# A minibinder against primosomal replication protein N

The target was primosomal replication protein N from Chitinimonas.

Target sequence: MNARNQVVVTGRLLDVEPLRYTPAGIPALEFRLVHDSSQPEAGVSRQVQCEIACVCLGDKAKTLAVLGTDVEIVVKGFLAARNQRYKHSLVLHISDWKRVQLPST

Starting binder sequence: SNIYTMSVEEVEAILEAYRRTGDIRFLELGLVTLAVRLERAYRAEFFLDQSGADEAEFERAEALVNQFRALFREFMRLYREAKARQ

Folding the sequences together gives this model.
Amino acid sequence: MNARNQVVVTGRLLDVEPLRYTPAGIPALEFRLVHDSSQPEAGVSRQVQCEIACVCLGDKAKTLAVLGTDVEIVVKGFLAARNQRYKHSLVLHISDWKRVQLPST
Amino acid sequence: SNIYTMSVEEVEAILEAYRRTGDIRFLELGLVTLAVRLERAYRAEFFLDQSGADEAEFERAEALVNQFRALFREFMRLYREAKARQ
């Protein structure tokens, strides 16, 4: 069985940093994703508000960088430690994203 | 110092110059500088993490990233506010 590590979450872009490049020349974008939802938990509805540290690498980072802040997106990715020293400090690595499509008026 | 080597304190001085004058060009300078400084800080942090550098050295590199990130957020906030007034 392959180990699973997949997160799908909707949020709004916040604190988008400048597009940067790794030593290997790969585009990298750091940002926060602001999430707000209502989730069932133990038979009750729980309001969930959180901010998720995110990084996106590669060509999808370039396209994400031009959206600016306050845009709502759905992301798919995996969780990893920010660095090998502080394994409890997590970052969501974005493998794919899409804008939330606004309903017709 | 130039945009590649500017310290946290020097960037803070640019912010103070903006606050004193209202001249948006200080915000523009700060944002360009911070984009460069953040990238260099991330690279230094990554190198130290991968090389197994001592804890104090890594912690200082991480703190520097955090300091430049906080400044970038403040400059960007002020820049957006200044642009909204135009």
């Amino acid at each position: 069985m392959n180990a699973r590590n997949q997160v799908v979450v909707t949020g709004r872009l916040l604190d988008v940093e400048p597009l940067r490049y790794t030593p290997a020349g790969i585009p990298a974008l750091e940002f926060r994703l602001v999430h707000d939802s209502s989730q069932p938990e133990a038979g009750v509805s729980r309001q969930v508000q959180c901010e998720i540290a995110c990084v996106c690498l590669g060509d999808k980072a370039k396209t994400l960088a031009v959206l600016g802040t306050d845009v709502e997106i759905v992301v798919k990715g995996f969780l990893a430690a920010r660095n090998q020293r502080y394994k409890h400090s997590l970052v969501l690595h974005i493998s794919d994203w899409k804008r939330v499509q606004l309903p017709s008026t | 110092s130039n945009i590649y080597t500017m310290s946290v304190e020097e960037v803070e001085a640019i912010l103070e110059a903006y606050r004193r004058t209202g001249d948006i060009r200080f915000l523009e300078l700060g944002l360009v500088t911070l984009a460069v400084r953040l990238e260099r800080a991330y690279r230094a942090e990554f190198f130290l993490d991968q090389s197994g550098a001592d804890e104090a050295e890594f912690e200082r590199a991480e703190a520097l990233v955090n300091q430049f990130r906080a400044l970038f957020r403040e400059f960007m906030r002020l820049y957006r506010e200044a642009k909204a007034r135009q």

Every verdict on binding here, like every structure, came from computation rather than measurement.

## Contacts along helices 2 and 3

The first mutant combined Q50F in binder helix 2 with F72W in helix 3. With both applied, predicted binding was greatly reduced. Q50 had only grazed target Q84, while F72 had rested against target E17 and P18. The mutant could not be placed reliably on the target, and the pairing left open which substitution was responsible.

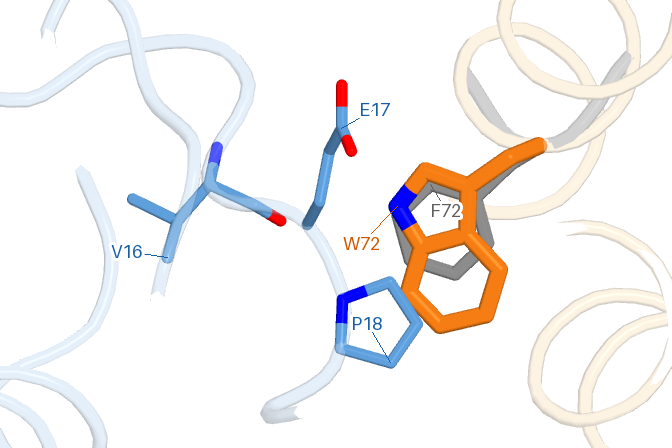
F72W near target V16, E17 and P18, overlaid on the earlier pose, with the old side chain gray, the new one orange and target residues blue. Each close-up shows one of several predicted models, with close polar atoms joined by dashes; a bond that most other predictions lack is treated as absent in the text.

As a variant of the starting design, A35S was a far weaker binder in the prediction. A35, in helix 2, had packed against target P18, and serine gave no dependable pose. A hydroxyl probably suited the nonpolar proline ring less well than a plain methyl group.

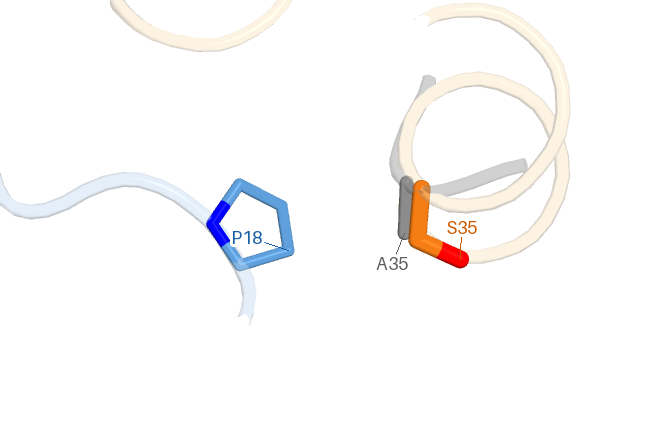
A35S beside target P18.

Introduced into helix 2, D49L gave a severely compromised predicted affinity. D49 had lain against target N83 and Q84, hydrogen-bonded to the Q84 backbone and formed a salt bridge with R85. Leucine could supply neither polar interaction, a likely reason why no convincing complex emerged.

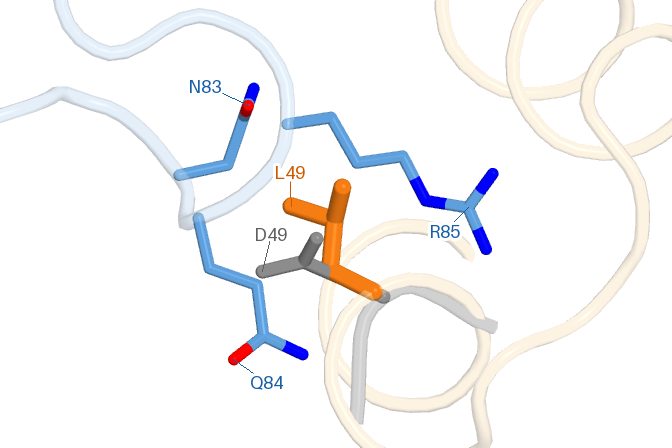
D49L overlaid on the earlier pose, with target N83, Q84 and R85.

With R69D and R73Y applied to helix 3, modelled binding fell sharply. R69 had made a salt bridge with target E17, and R73 with target D15. The mutant's pose was uncertain, but removing both positive charges and adding an acid plausibly set the binder against this acidic stretch. The starting design remained the current lead.

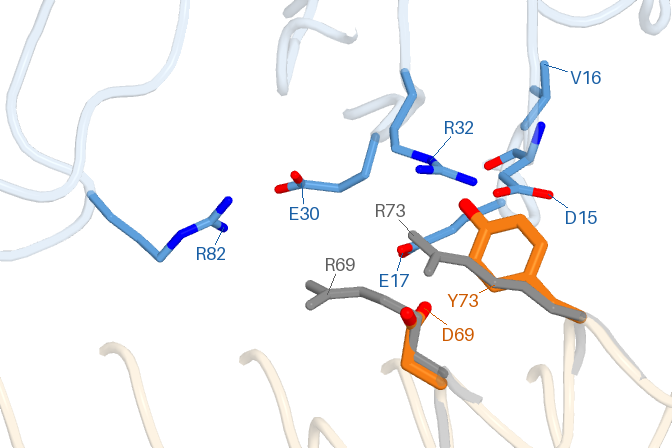
R69D and R73Y on the earlier pose, with target residues including D15, E17, R32 and R82.

Tried alone, F72W was predicted to be a much stronger binder and became the current lead. Tryptophan kept the packing against target E17 and P18 and added a hydrogen bond to the backbone of target V16, while binder L38 gained contact with P18. The indole NH, a donor that phenylalanine lacks, probably contributed to the gain. This result also pointed to Q50F as the damaging substitution in the first mutant.

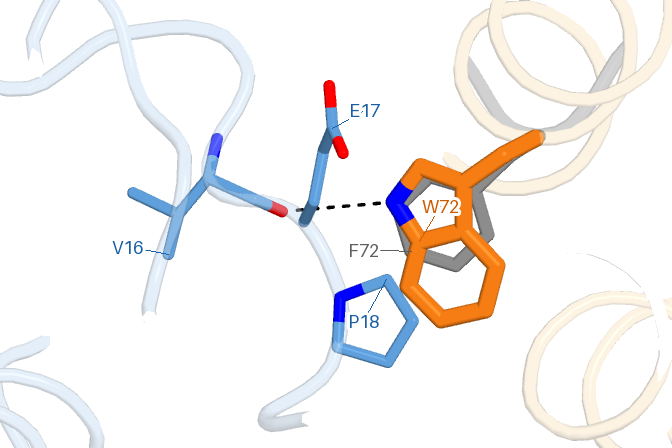
F72W with target V16, E17 and P18.

## The charged surface around target R20

Introduced into helix 2 of the new lead, Y42R gave a much poorer computed affinity. Y42 had hydrogen-bonded to target E17 and lain across E17, R20 and E30. Arginine formed salt bridges with both acids but also came close to the positive target residues R20 and R82. Binder L38 lost its contact with target P18, and binder E39 its hydrogen bond to the target Y21 backbone. On a surface of mixed charge, repulsion and lost contacts apparently outweighed the new salt bridges.

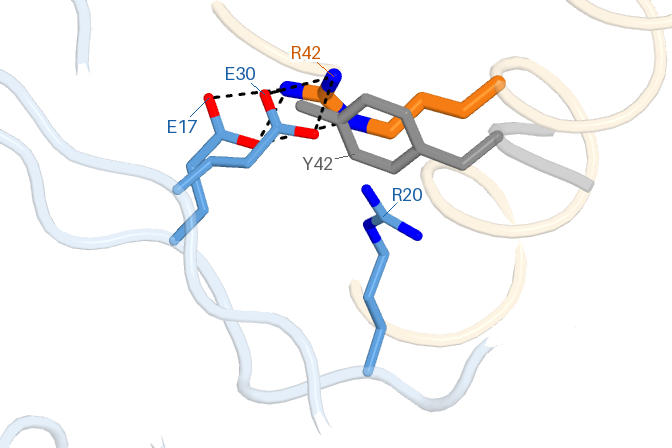
Y42R among target E17, R20 and E30.

## The target loops bearing R85 and P18

With E55A applied to helix 3, predicted binding was maintained, and the current lead was kept. Although E55 had bonded to target R85 and Y86 in the starting design, it hardly reached them in the current lead. Alanine merely brushed R85, so there seemed to have been little to lose.

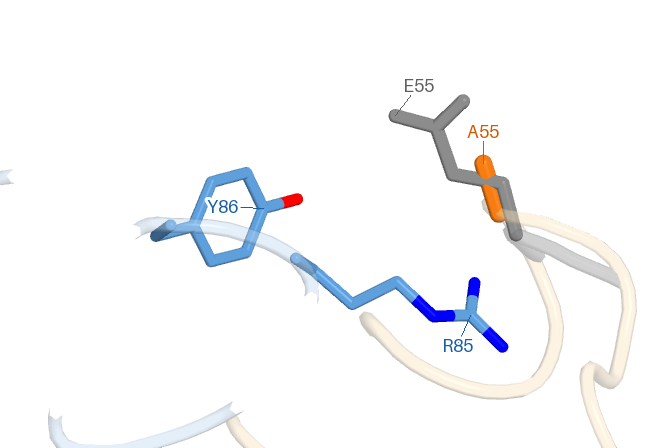
E55A near target R85 and Y86.

At the same position, E55D was a stronger binder in the model and became the current lead. Aspartate formed a salt bridge with target R85, where glutamate had made only marginal contact. The charge was unchanged, so the shorter side chain presumably positioned its carboxylate better.

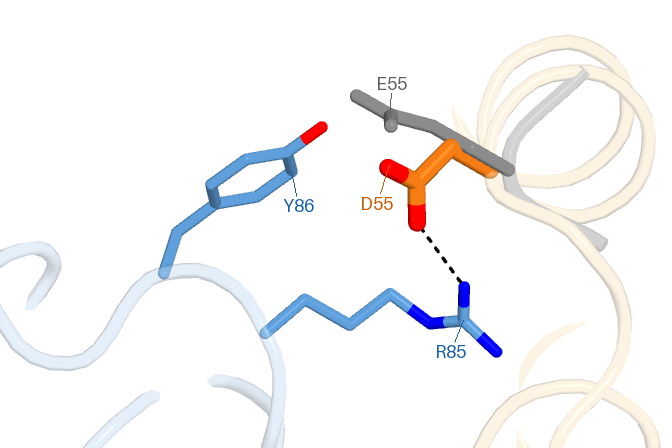
E55D near target R85 and Y86.

Placed in helix 2, L38P gave a drastically lower predicted affinity. L38 had packed against target E17 and P18, and the mutant had no reliable pose. Proline lacks the backbone NH needed for helical hydrogen bonding, so it may have distorted the helix as well as removing the leucine's contacts.

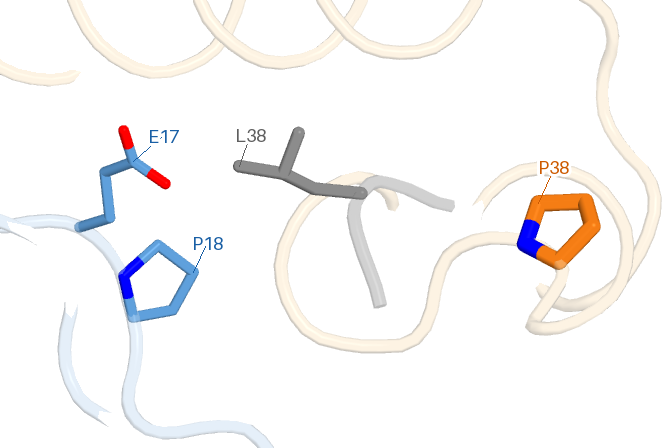
L38P overlaid on the earlier pose, beside target E17 and P18.

With E59V applied to helix 3, binding was expected to stay about the same, and the substitution was not carried forward. E59 had hydrogen-bonded to target Y86, which valine scarcely touched. That bond was apparently worth little, as is common when water can satisfy the same polar groups.

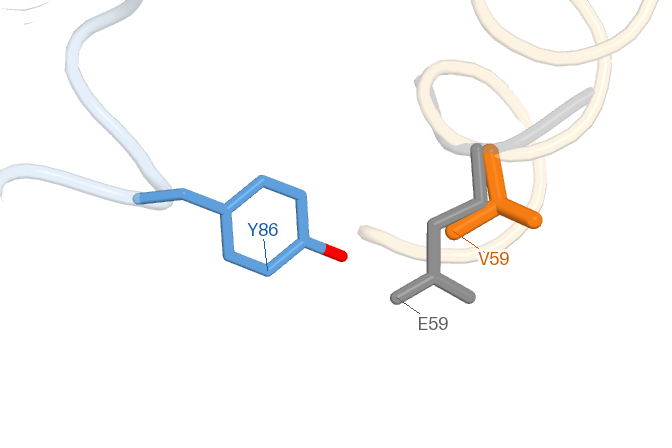
E59V beside target Y86.

## The face of helix 2 and its neighbours

The double mutant R43I and D49L, both in helix 2, was predicted to be a weaker binder than the current lead. Isoleucine kept contact with target P23 but gave up the arginine's hydrogen bonds to the backbone of target Y21 and T22. L49 still touched target N83 but lost Q84 and the salt bridge to R85.

Elsewhere, binder F46 and F47 settled against target P23 and binder D55 against R85, while binder L48, A53 and E59 lost their hydrogen bonds to target R85 or Y86. The added packing seemingly did not repay the polar losses. D49L had been harmful alone in the starting design, but the share of R43I could not be separated here.

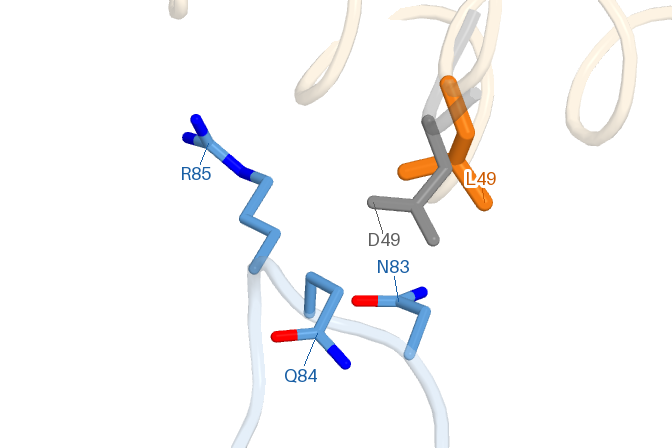
D49L with target N83, Q84 and R85.

Introduced together, E39I in helix 2 and R80V in helix 3 gave a far lower modelled affinity. E39 had lain against target R20 and hydrogen-bonded to the Y21 backbone, whereas R80 only skimmed target T69. Position 39 thus seemed to have more to lose, but without a trustworthy pose or single mutants, this remained an inference.

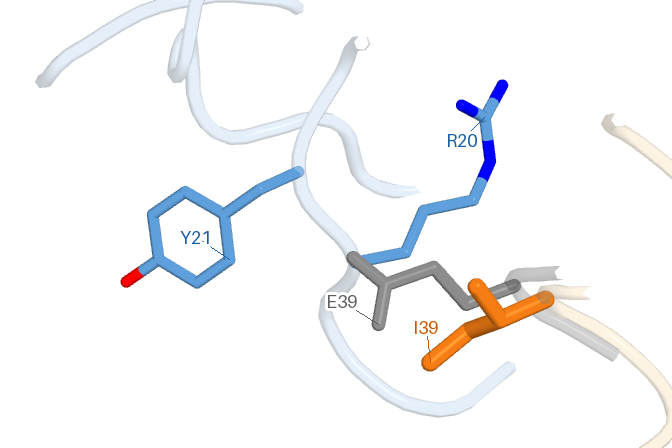
E39I beside target R20 and Y21.

With D49M and W72Y applied, predicted binding was greatly reduced. No secure pose was found, leaving only the old contacts as a guide. Methionine could not reproduce the aspartate's salt bridge with target R85, and tyrosine may have been unable to reach the target V16 backbone as tryptophan had. Either loss could have mattered.

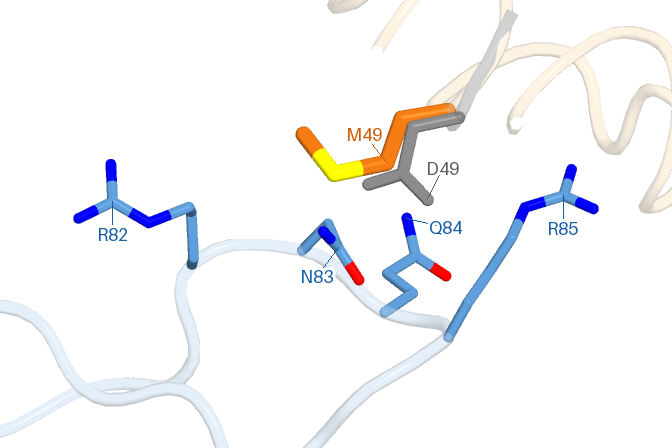
D49M on the earlier pose, with target R82, N83, Q84 and R85.

The mutant pairing Y42W with F58I in helix 3 was a much weaker binder in the computation. W42 hydrogen-bonded to target E30 in place of E17 and rested on target R20, T22 and A28. F58 had spanned target N83, R85 and Y86, but the smaller isoleucine reached only R85. Binder F46, D55 and E62 gained contacts, while L38, L48 and D49 lost some. The original aromatic rings probably fitted their sites better, although neither substitution was tested alone.

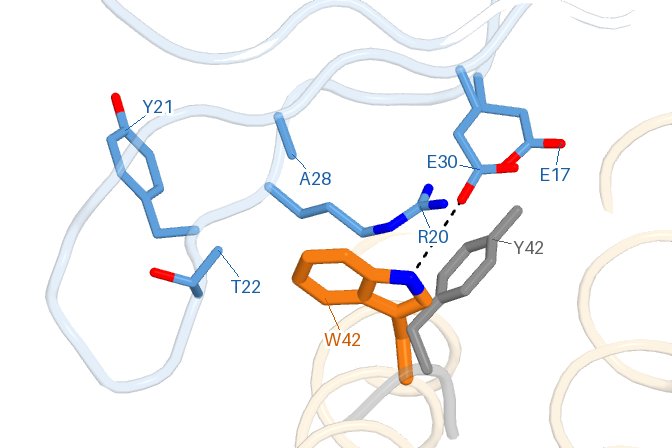
Y42W among target E17, R20, Y21, T22, A28 and E30.

Introduced jointly, R43N in helix 2 and R73L in helix 3 gave an improved predicted affinity, and this mutant became the current lead. N43 stayed against target P23 without the arginine's backbone hydrogen bonds to Y21 and T22. L73 stayed against target D15, losing the salt bridge but also removing a positive charge near target R32. Relief of that repulsion may have helped, but the contacts did not clearly explain the gain, and neither substitution could take the credit alone.

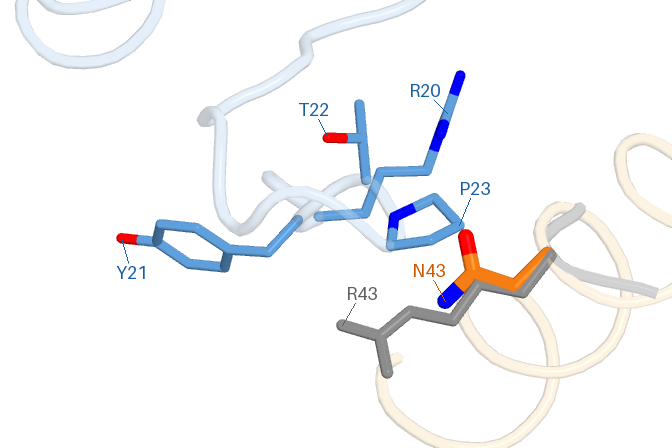
R43N with target R20, Y21, T22 and P23.

## Around target Q84, P23 and E17

With Q50R applied to helix 2, modelled binding was essentially unchanged, and the current lead stood. Arginine, like glutamine, made only glancing contact with target Q84, and binder D54 lost a backbone hydrogen bond to target R85 at no evident cost. Since a long polar residue was tolerated, the earlier harm from Q50F may have reflected its rigid, nonpolar ring.

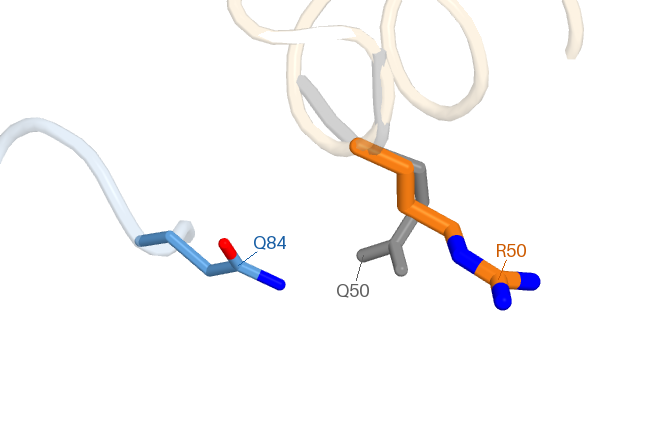
Q50R beside target Q84.

As a variant of the current lead, N43D with L48P was predicted to bind far more weakly. N43 had touched target P23, and the backbone of L48 had hydrogen-bonded to target R85. The mutant's placement was unresolved. Proline may have disturbed the end of helix 2 that presented this backbone, though the new charge at position 43 could also have contributed.

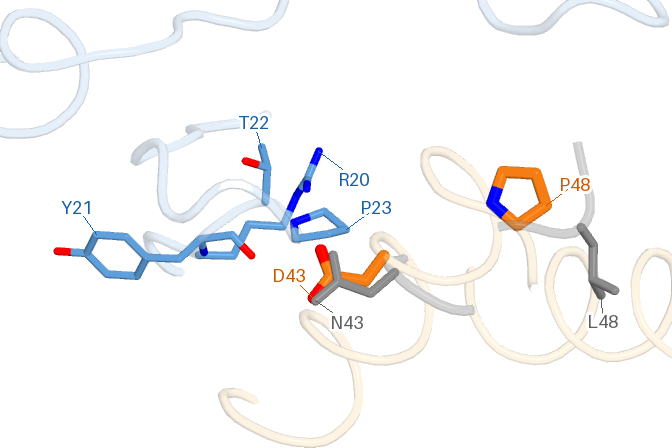
N43D and L48P on the earlier pose, with target R20, Y21, T22 and P23.

Introduced into the binder, Y42Q and R69E gave a severely weakened predicted affinity. Both original residues had engaged target E17, Y42 through a hydrogen bond and R69 through a salt bridge. No reliable complex was obtained. Glutamate would be expected to repel E17, and glutamine lacked the ring that had covered target R20 and E30, so both were plausible causes.

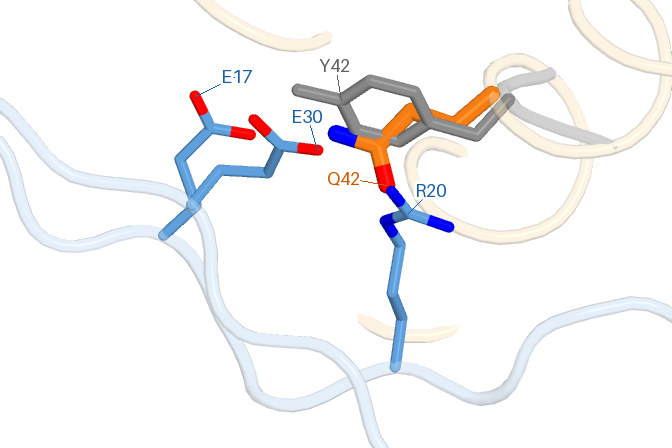
Y42Q on the earlier pose, with target E17, R20 and E30.

## The interface as a whole

The best design carried R43N, E55D, F72W and R73L. It was predicted to bind far better than the starting design, with a confidently modelled interface.

Final binder sequence: SNIYTMSVEEVEAILEAYRRTGDIRFLELGLVTLAVRLERAYNAEFFLDQSGADDAEFERAEALVNQFRALWLEFMRLYREAKARQ

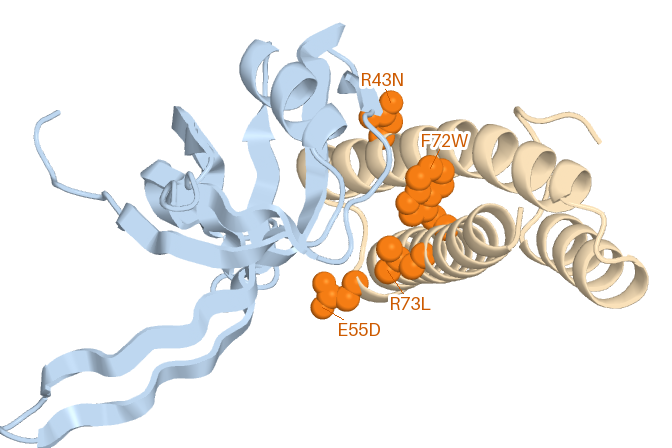
The final complex, with the target pale blue, the binder pale orange and side chains that differ from the start as orange spheres.

Around target V16, E17 and P18, the predictions favored close packing with well-placed hydrogen bonds: tryptophan at binder position 72, a small nonpolar alanine at 35, leucine at 38 and a neutral tyrosine at 42. At the target loop from N83 to Y86, they favored short acidic side chains, D49 and D55, paired with target R85. They also supported keeping binder E39 by target R20 and Y21, an aromatic F58 against that loop and a positive R69 opposite target E17, though these were changed only in double mutants. Binder N43 and L73 were favored as a pair, while position 50 tolerated arginine and 59 tolerated valine.

The predictions disfavored serine at binder position 35, arginine at 42, a hydrophobic residue at 49 and phenylalanine at 50. Every mutant with a proline in helix 2 or an acid at 69 also fared poorly. Overall, they favored charge where the target's surrounding residues suited it, and neutral packing at positions 42 and 73, where acidic and basic target residues lay close together.